# Editing a minibinder against a staphylococcal YdhG-like protein

The target, a YdhG-like domain-containing protein from Staphylococcus: METLDDFLETIDKEAHREKLKKVLQTILENYPELTMEIKWNQPMLLYKDNGSFILGFSKAKPHFAISPEKYTLDTFADDIKAAGYQMTKMFMKIKWTDEVNYDLIYRIIDFNIKDKKDSTSFWRR

The starting design, an 85-residue minibinder: MLSKSDRKMLVKFLFFNYAKAALQSGSFESEEALDKKIDIIDEKEDKLANMSIDDIMKFFEYHGMDKKKLKKIAKEALKEIKKFQ

In silico complex, binder last:
Amino acid sequence: METLDDFLETIDKEAHREKLKKVLQTILENYPELTMEIKWNQPMLLYKDNGSFILGFSKAKPHFAISPEKYTLDTFADDIKAAGYQMTKMFMKIKWTDEVNYDLIYRIIDFNIKDKKDSTSFWRR
Amino acid sequence: MLSKSDRKMLVKFLFFNYAKAALQSGSFESEEALDKKIDIIDEKEDKLANMSIDDIMKFFEYHGMDKKKLKKIAKEALKEIKKFQ
Repeated sequence: METLDDFLETIDKEAHREKLKKVLQTILENYPELTMEIKWNQPMLLYKDNGSFILGFSKAKPHFAISPEKYTLDTFADDIKAAGYQMTKMFMKIKWTDEVNYDLIYRIIDFNIKDKKDSTSFWRR
Repeated sequence: MLSKSDRKMLVKFLFFNYAKAALQSGSFESEEALDKKIDIIDEKEDKLANMSIDDIMKFFEYHGMDKKKLKKIAKEALKEIKKFQ
């Protein structure tokens, strides 16, 4: 799997493909310091200057999932639940039928960029 | 030979891919069962980082990762780790 289109084609419903494509485009338009790469068969947003992981995207039948690392999920757990999203210890889940809370997503991204702008590793140590 | 820090990064890559595959498969009885397994592996991260790469790979194979996929993931993870050296 090499491109975003390759990943999106693994999503059965066209409406779901368009929704996730729009989410990724919207985030990238607001964050010129991030780049997207397809790694381990999923879109990953990396900090351009050092290549450190900021946000990962995956999919399932009822939702797409966002992974900002466990530390960030723990930090934002109350806010994620207040936004109406379910979560595991590794992922927050946004149902295909849910409204996308971009304010929350941007606060999560801002937190990770601030914490990882000087990082020397892909993952948090 | 990888440093302990690099072996810890390798463990994190393998763990991330394990958790992703488990999420996608729907093979867990509940999200609680998935979280419990994630907790068990998370608690062993430092111990795993002290093991040889071969023993780290055997640990994830024991927990249900396919050996062929595991080798591929580890190879790509080591390439990524090298970028930060």

The site combines strands and loops, with the target's W40, M90, F91, F122 and W123 offering nonpolar surface and its K39, K89 and K93 supplying positive charge. The binder's first helix lies across it, flanked by the second and fourth. All structures and binding effects here are computed, not measured, and may be mistaken.

## L23Q and Q24E

In the binder's first helix, L23 rests against the target's F91, and Q24 grazes its K59. Together, the edits improve predicted affinity, and this mutant becomes the working design.

Q23 keeps the F91 contact, reaches the target's A65 and hydrogen-bonds to its S58 and H63, while E24 also meets S58. An amide plausibly suits this partly polar patch, though neither edit can take sole credit.

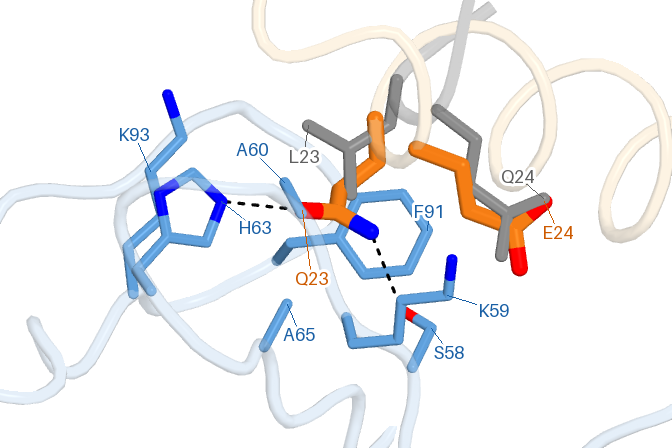
L23Q and Q24E near the target's S58, K59, H63 and F91, with old side chains gray, new ones orange and target residues blue. In every panel, a dashed line is a polar contact in that particular model; a bond that most other predictions lack is treated as absent in the text.

## K20M

The binder's K20 hydrogen-bonds to the backbone of the target's W40 and touches its Q42 and S58. K20M makes predicted binding about the same, so lysine stays.

Methionine gives up the hydrogen bond but adds the target's F91, perhaps an even trade.

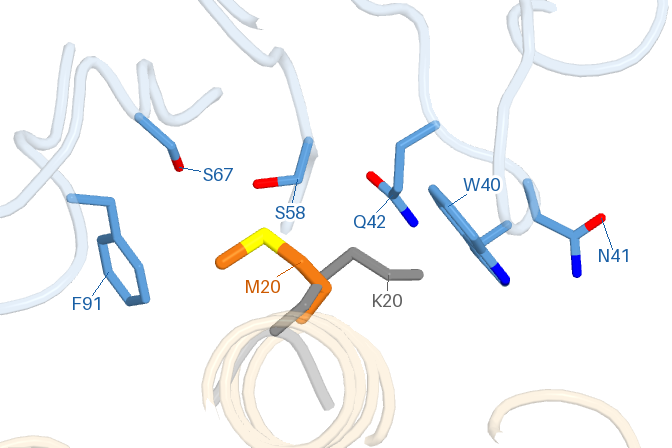
K20M beside the target's W40, Q42, S58 and F91.

## K12M and F16L

The binder's K12 lies against the target's W123 and bonds to its R124 backbone. One turn along, F16 nestles among the target's Q42, M44, F53, S67, M90 and W123. The double mutation severely compromises predicted affinity and is dropped.

No reliable bound arrangement emerges. Losing the ring is a likely cause, but this mutant cannot separate the edits.

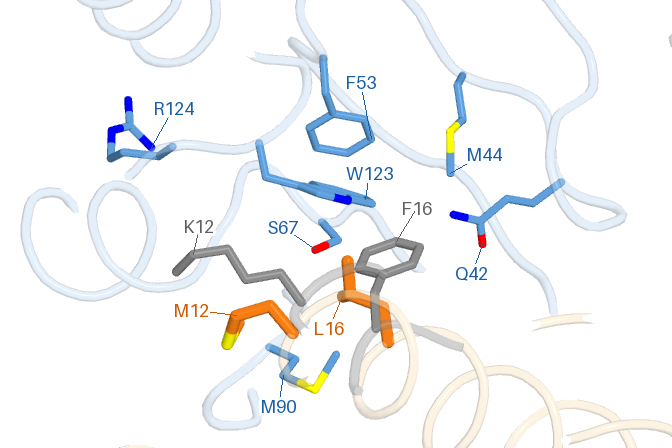
K12M and F16L with the target's M44, F53, W123 and R124.

## E76D

E76, in the binder's fourth helix, leans on the target's W40. The modelled grip of the E76D variant neither tightens nor loosens appreciably, and E76 is retained.

Aspartate still reaches W40, so the extra length seems unnecessary.

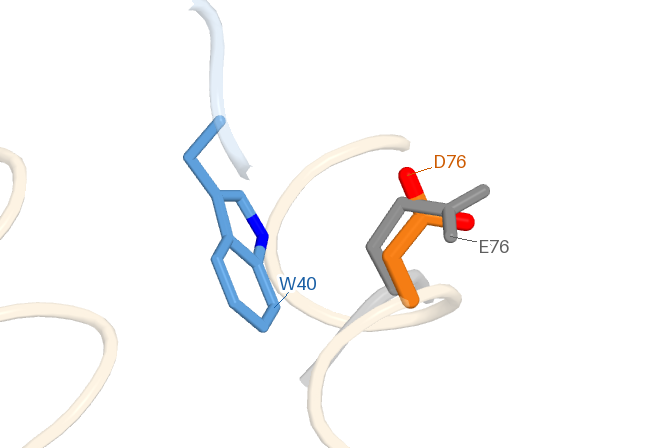
E76D next to the target's W40.

## A19I and I73L

The binder's A19 sits against the target's M90 and F91, while I73, in the fourth helix, touches its W40 and makes a backbone hydrogen bond to it. The pair is predicted to reduce affinity and is set aside.

I19 keeps only M90, and L73 touches W40 without the bond. The binder's Q23 also loses its bonds to the target's S58 and H63. Extra bulk at 19 may displace the helix, though I73L could contribute.

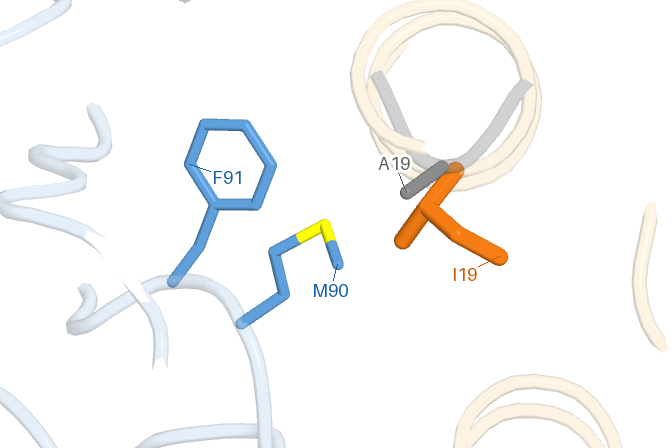
A19I against the target's M90 and F91.

## E24D

The binder's E24 contacts the target's S58. When E24D is introduced into the working design, predicted binding weakens, so glutamate remains.

Aspartate only skims the target's S58 and K59, and the binder's F16 and K20 shed contacts too. With charge unchanged, shorter reach is the likely problem.

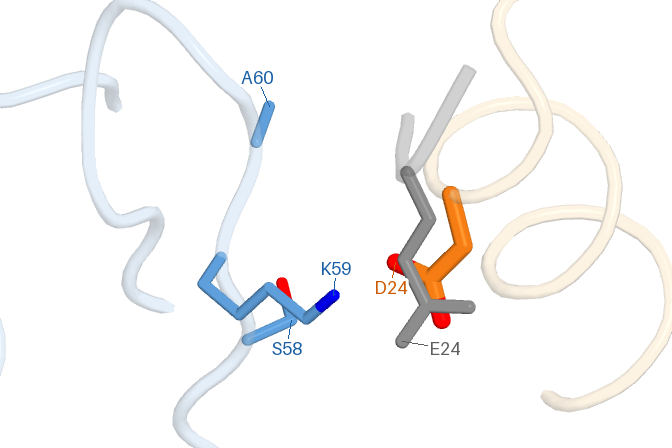
E24D near the target's S58, K59 and A60.

## I38K

I38, in the binder's second helix, touches the target's K89 and M90. This edit improves computed affinity and joins the working design.

K38 keeps both neighbors and extends to the target's K70. Its long hydrocarbon stem may provide useful packing, although the contacts don't explain why a positive charge is tolerated among lysines.

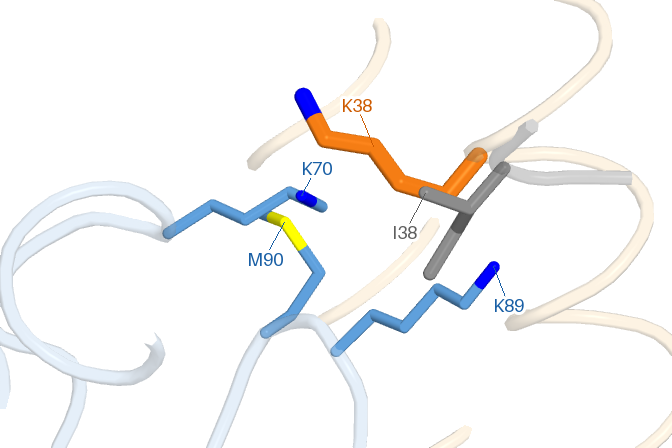
I38K with the target's K70, K89 and M90.

## K38G

The binder's new K38 spans the target's K70, K89 and M90. K38G makes predicted binding much weaker, and lysine is kept.

Glycine holds no lasting contact, the binder shifts, and its A19 parts from the target's M90. The side chain probably helps seat the binder, and glycine may also destabilize the helix.

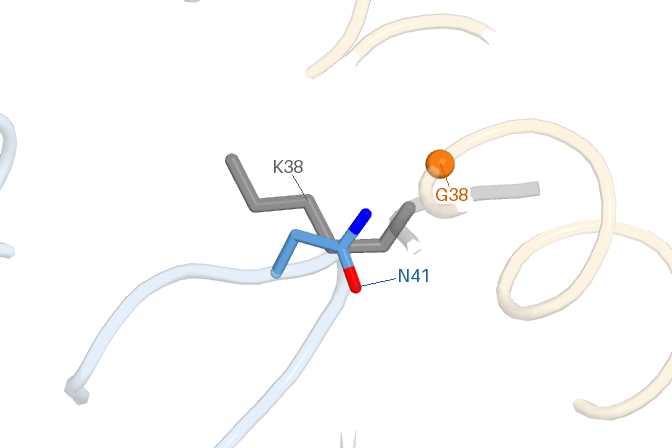
K38G, with the old binder laid onto the new pose and the target's N41 drawn.

## A19T

The binder's A19 faces the target's M90 and F91, and this time it changes alone. The A19T mutation sharply compromises modelled affinity and is discarded.

Like isoleucine, threonine loses F91, and the binder's Q23 again loses its bond to the target's H63. Both replacements branch close to the backbone, suggesting that this spot has room only for something small.

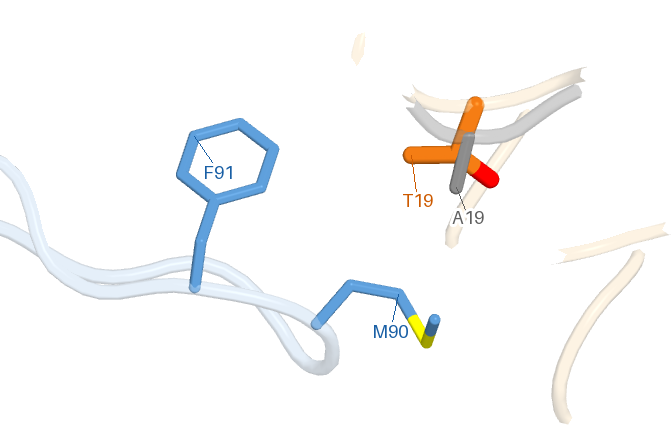
A19T facing the target's M90 and F91.

## N17L

N17, in the binder's first helix, touches the target's W40. The predicted grip of the N17L variant loosens greatly, so asparagine stays.

Leucine still meets W40, but the binder's M9 loses the target's W123 and R125, and its F16 loses F53. The helix may sit differently, though the local contacts don't explain so large a penalty.

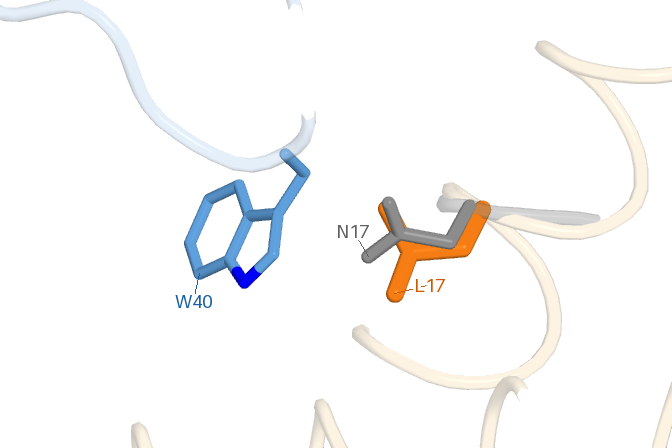
N17L beside the target's W40.

## I73L and F84R

The binder's I73 touches the target's W40, and F84, near the binder's end, lies among the target's N50, G51, T120, S121 and F122. This combination is computed to reduce affinity and is not adopted.

L73 slips off W40. R84 keeps F122 and bonds to the G51 backbone but loses the remaining contacts. A ring may fill the space between these loops better, yet either edit could be responsible.

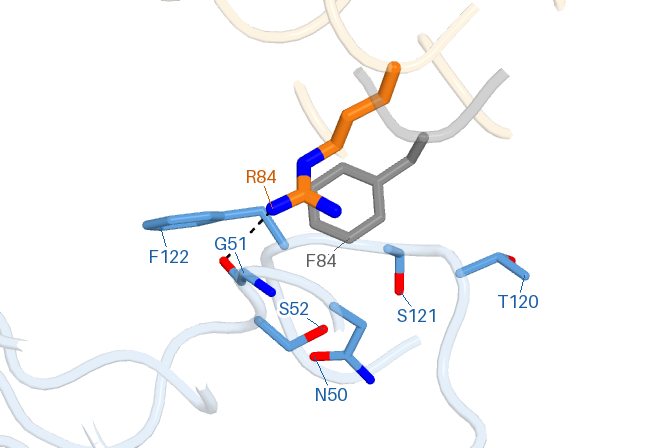
F84R among the target's N50, G51, T120, S121 and F122.

## E80R

E80, in the binder's fourth helix, touches the target's W40 and forms a salt bridge with its K39. When E80R is introduced, predicted binding is greatly weakened, and the working design stands.

Arginine finds a new salt bridge with the target's E37 but puts positive charge beside K39. Turning that attraction into repulsion probably outweighs the gain.

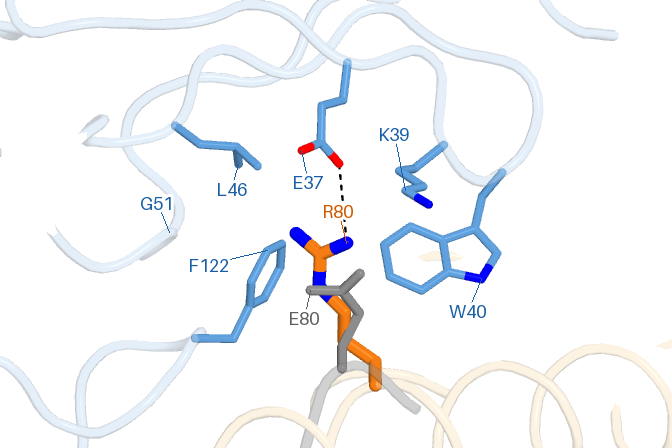
E80R near the target's E37, K39, W40 and F122.

## K20E

The binder's K20 still reaches the target's Q42, S58 and W40 backbone. This charge reversal leaves predicted affinity roughly as is and is not carried forward.

Glutamate instead hydrogen-bonds to the target's S58 and S67 and touches its F91. Since positive, neutral and negative residues fare alike, the position seems to accept various long side chains.

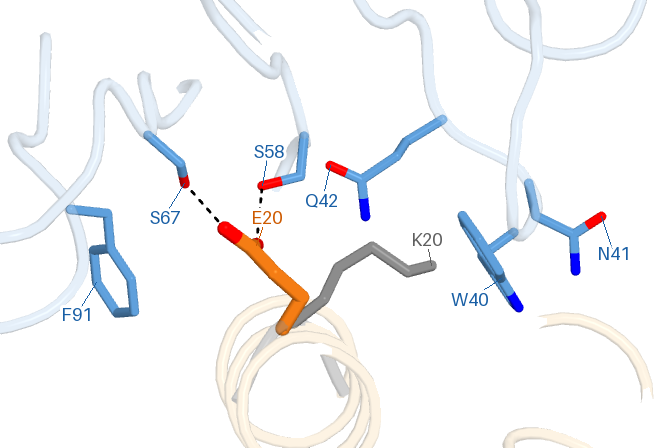
K20E with the target's W40, Q42, S58, S67 and F91.

## F16L

Here the binder's F16, surrounded by the target's Q42, M44, F53, S67 and W123, changes alone. F16L makes computed binding far weaker and is rejected.

Again there is no dependable model of the complex, so this edit is enough to account for the earlier result with K12M. Leucine is hydrophobic but probably cannot fill the pocket as a flat aromatic ring does.

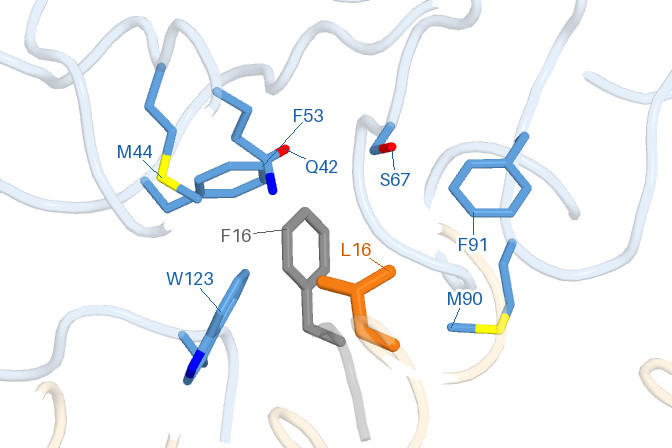
F16L amid the target's Q42, M44, F53, S67 and W123.

## F16N and F84T

The binder's F16 occupies the pocket by the target's M44, F53 and W123, while F84 meets the target's loops around G51 and F122. The double mutation badly compromises predicted affinity, and both phenylalanines stay.

The binder finds no convincing placement. That fits a need for the ring at 16, but leaves the effect of F84T unknown.

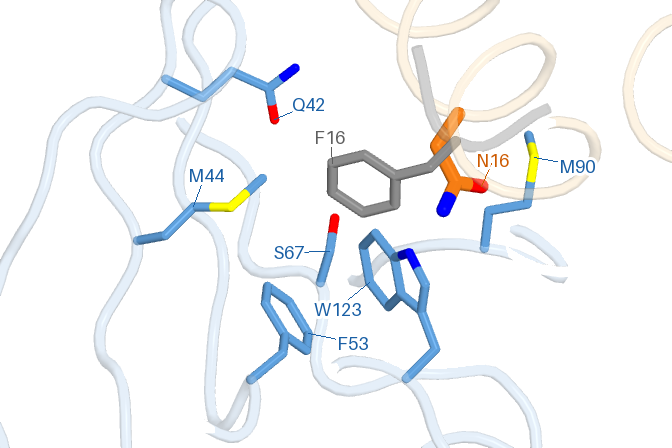
F16N with the target's M44, F53, M90 and W123.

## Q23E

The binder's Q23 hydrogen-bonds to the target's S58, H63 and K59 backbone, and touches its A65 and F91. The modelled grip of the Q23E variant loosens, so glutamine remains.

Glutamate keeps H63 and F91 and gains a salt bridge to the target's K93, but loses S58, K59 and A65. An amide can both donate and accept hydrogen bonds, which may suit this patch better than a carboxylate that only accepts.

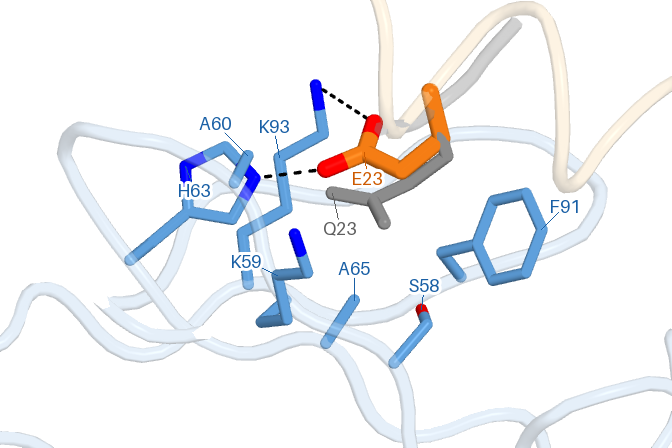
Q23E near the target's S58, K59, H63, F91 and K93.

## F13S

F13, in the binder's first helix, lies against the target's aromatic W40, F122 and W123. F13S is predicted to enhance affinity and enters the working design.

Serine gives up F122, keeps W40 and hydrogen-bonds to W123. The binder's N17 gains a hydrogen bond to the target's Q42, and its I73 a backbone bond to W40. Removing the ring may let both helices settle around W40.

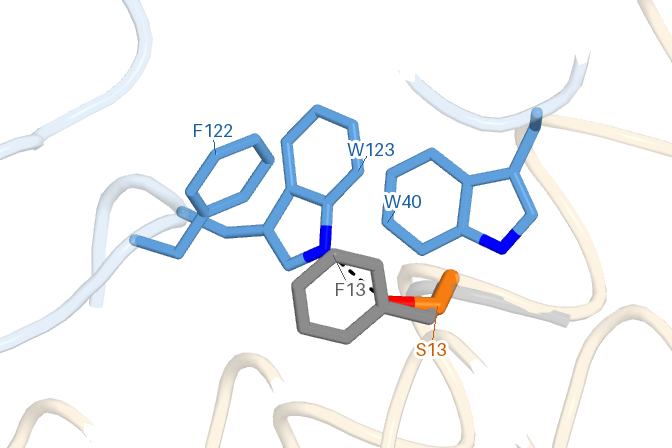
F13S beside the target's W40, F122 and W123.

## The resulting design

The best design overall carries F13S, L23Q, Q24E and I38K: MLSKSDRKMLVKSLFFNYAKAAQESGSFESEEALDKKKDIIDEKEDKLANMSIDDIMKFFEYHGMDKKKLKKIAKEALKEIKKFQ

Its interface is modelled with confidence, and its predicted binding is far better than the starting design's.

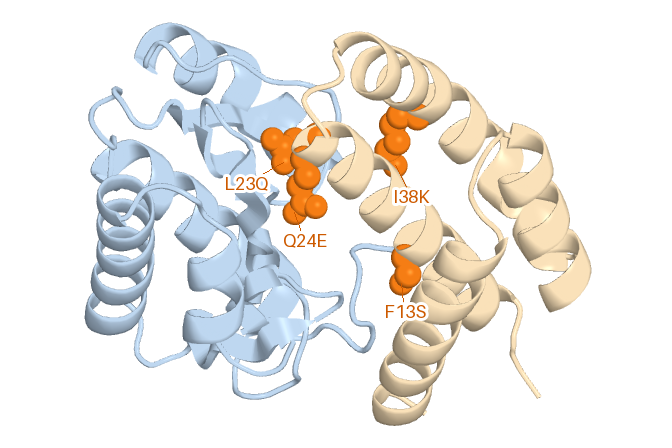
The whole final complex, with the target pale blue, the binder pale orange and side chains that differ from the start as orange spheres.

## What this target wants

The predictions favor a first helix anchored by the aromatic F16 in the pocket by the target's M44, F53 and W123. Around it, they prefer a small, polar serine at binder position 13, asparagine at 17 and a compact alanine at 19. Glutamine at 23 suits the target's S58 and H63, and glutamate does better than aspartate at 24.

On the flanking helices, they favor a long lysine at binder position 38, reaching the target's K70, K89 and M90, and an acid at 80 opposite its K39. The binder's I73 and F84 seem worth keeping, though neither was changed alone. Its positions 20 and 76 tolerate the replacements tried.

The changes to avoid, by these predictions, are removing the ring at 16, leucine at 17, branched side chains at 19, an acid at 23, glycine at 38 and positive charge at 80.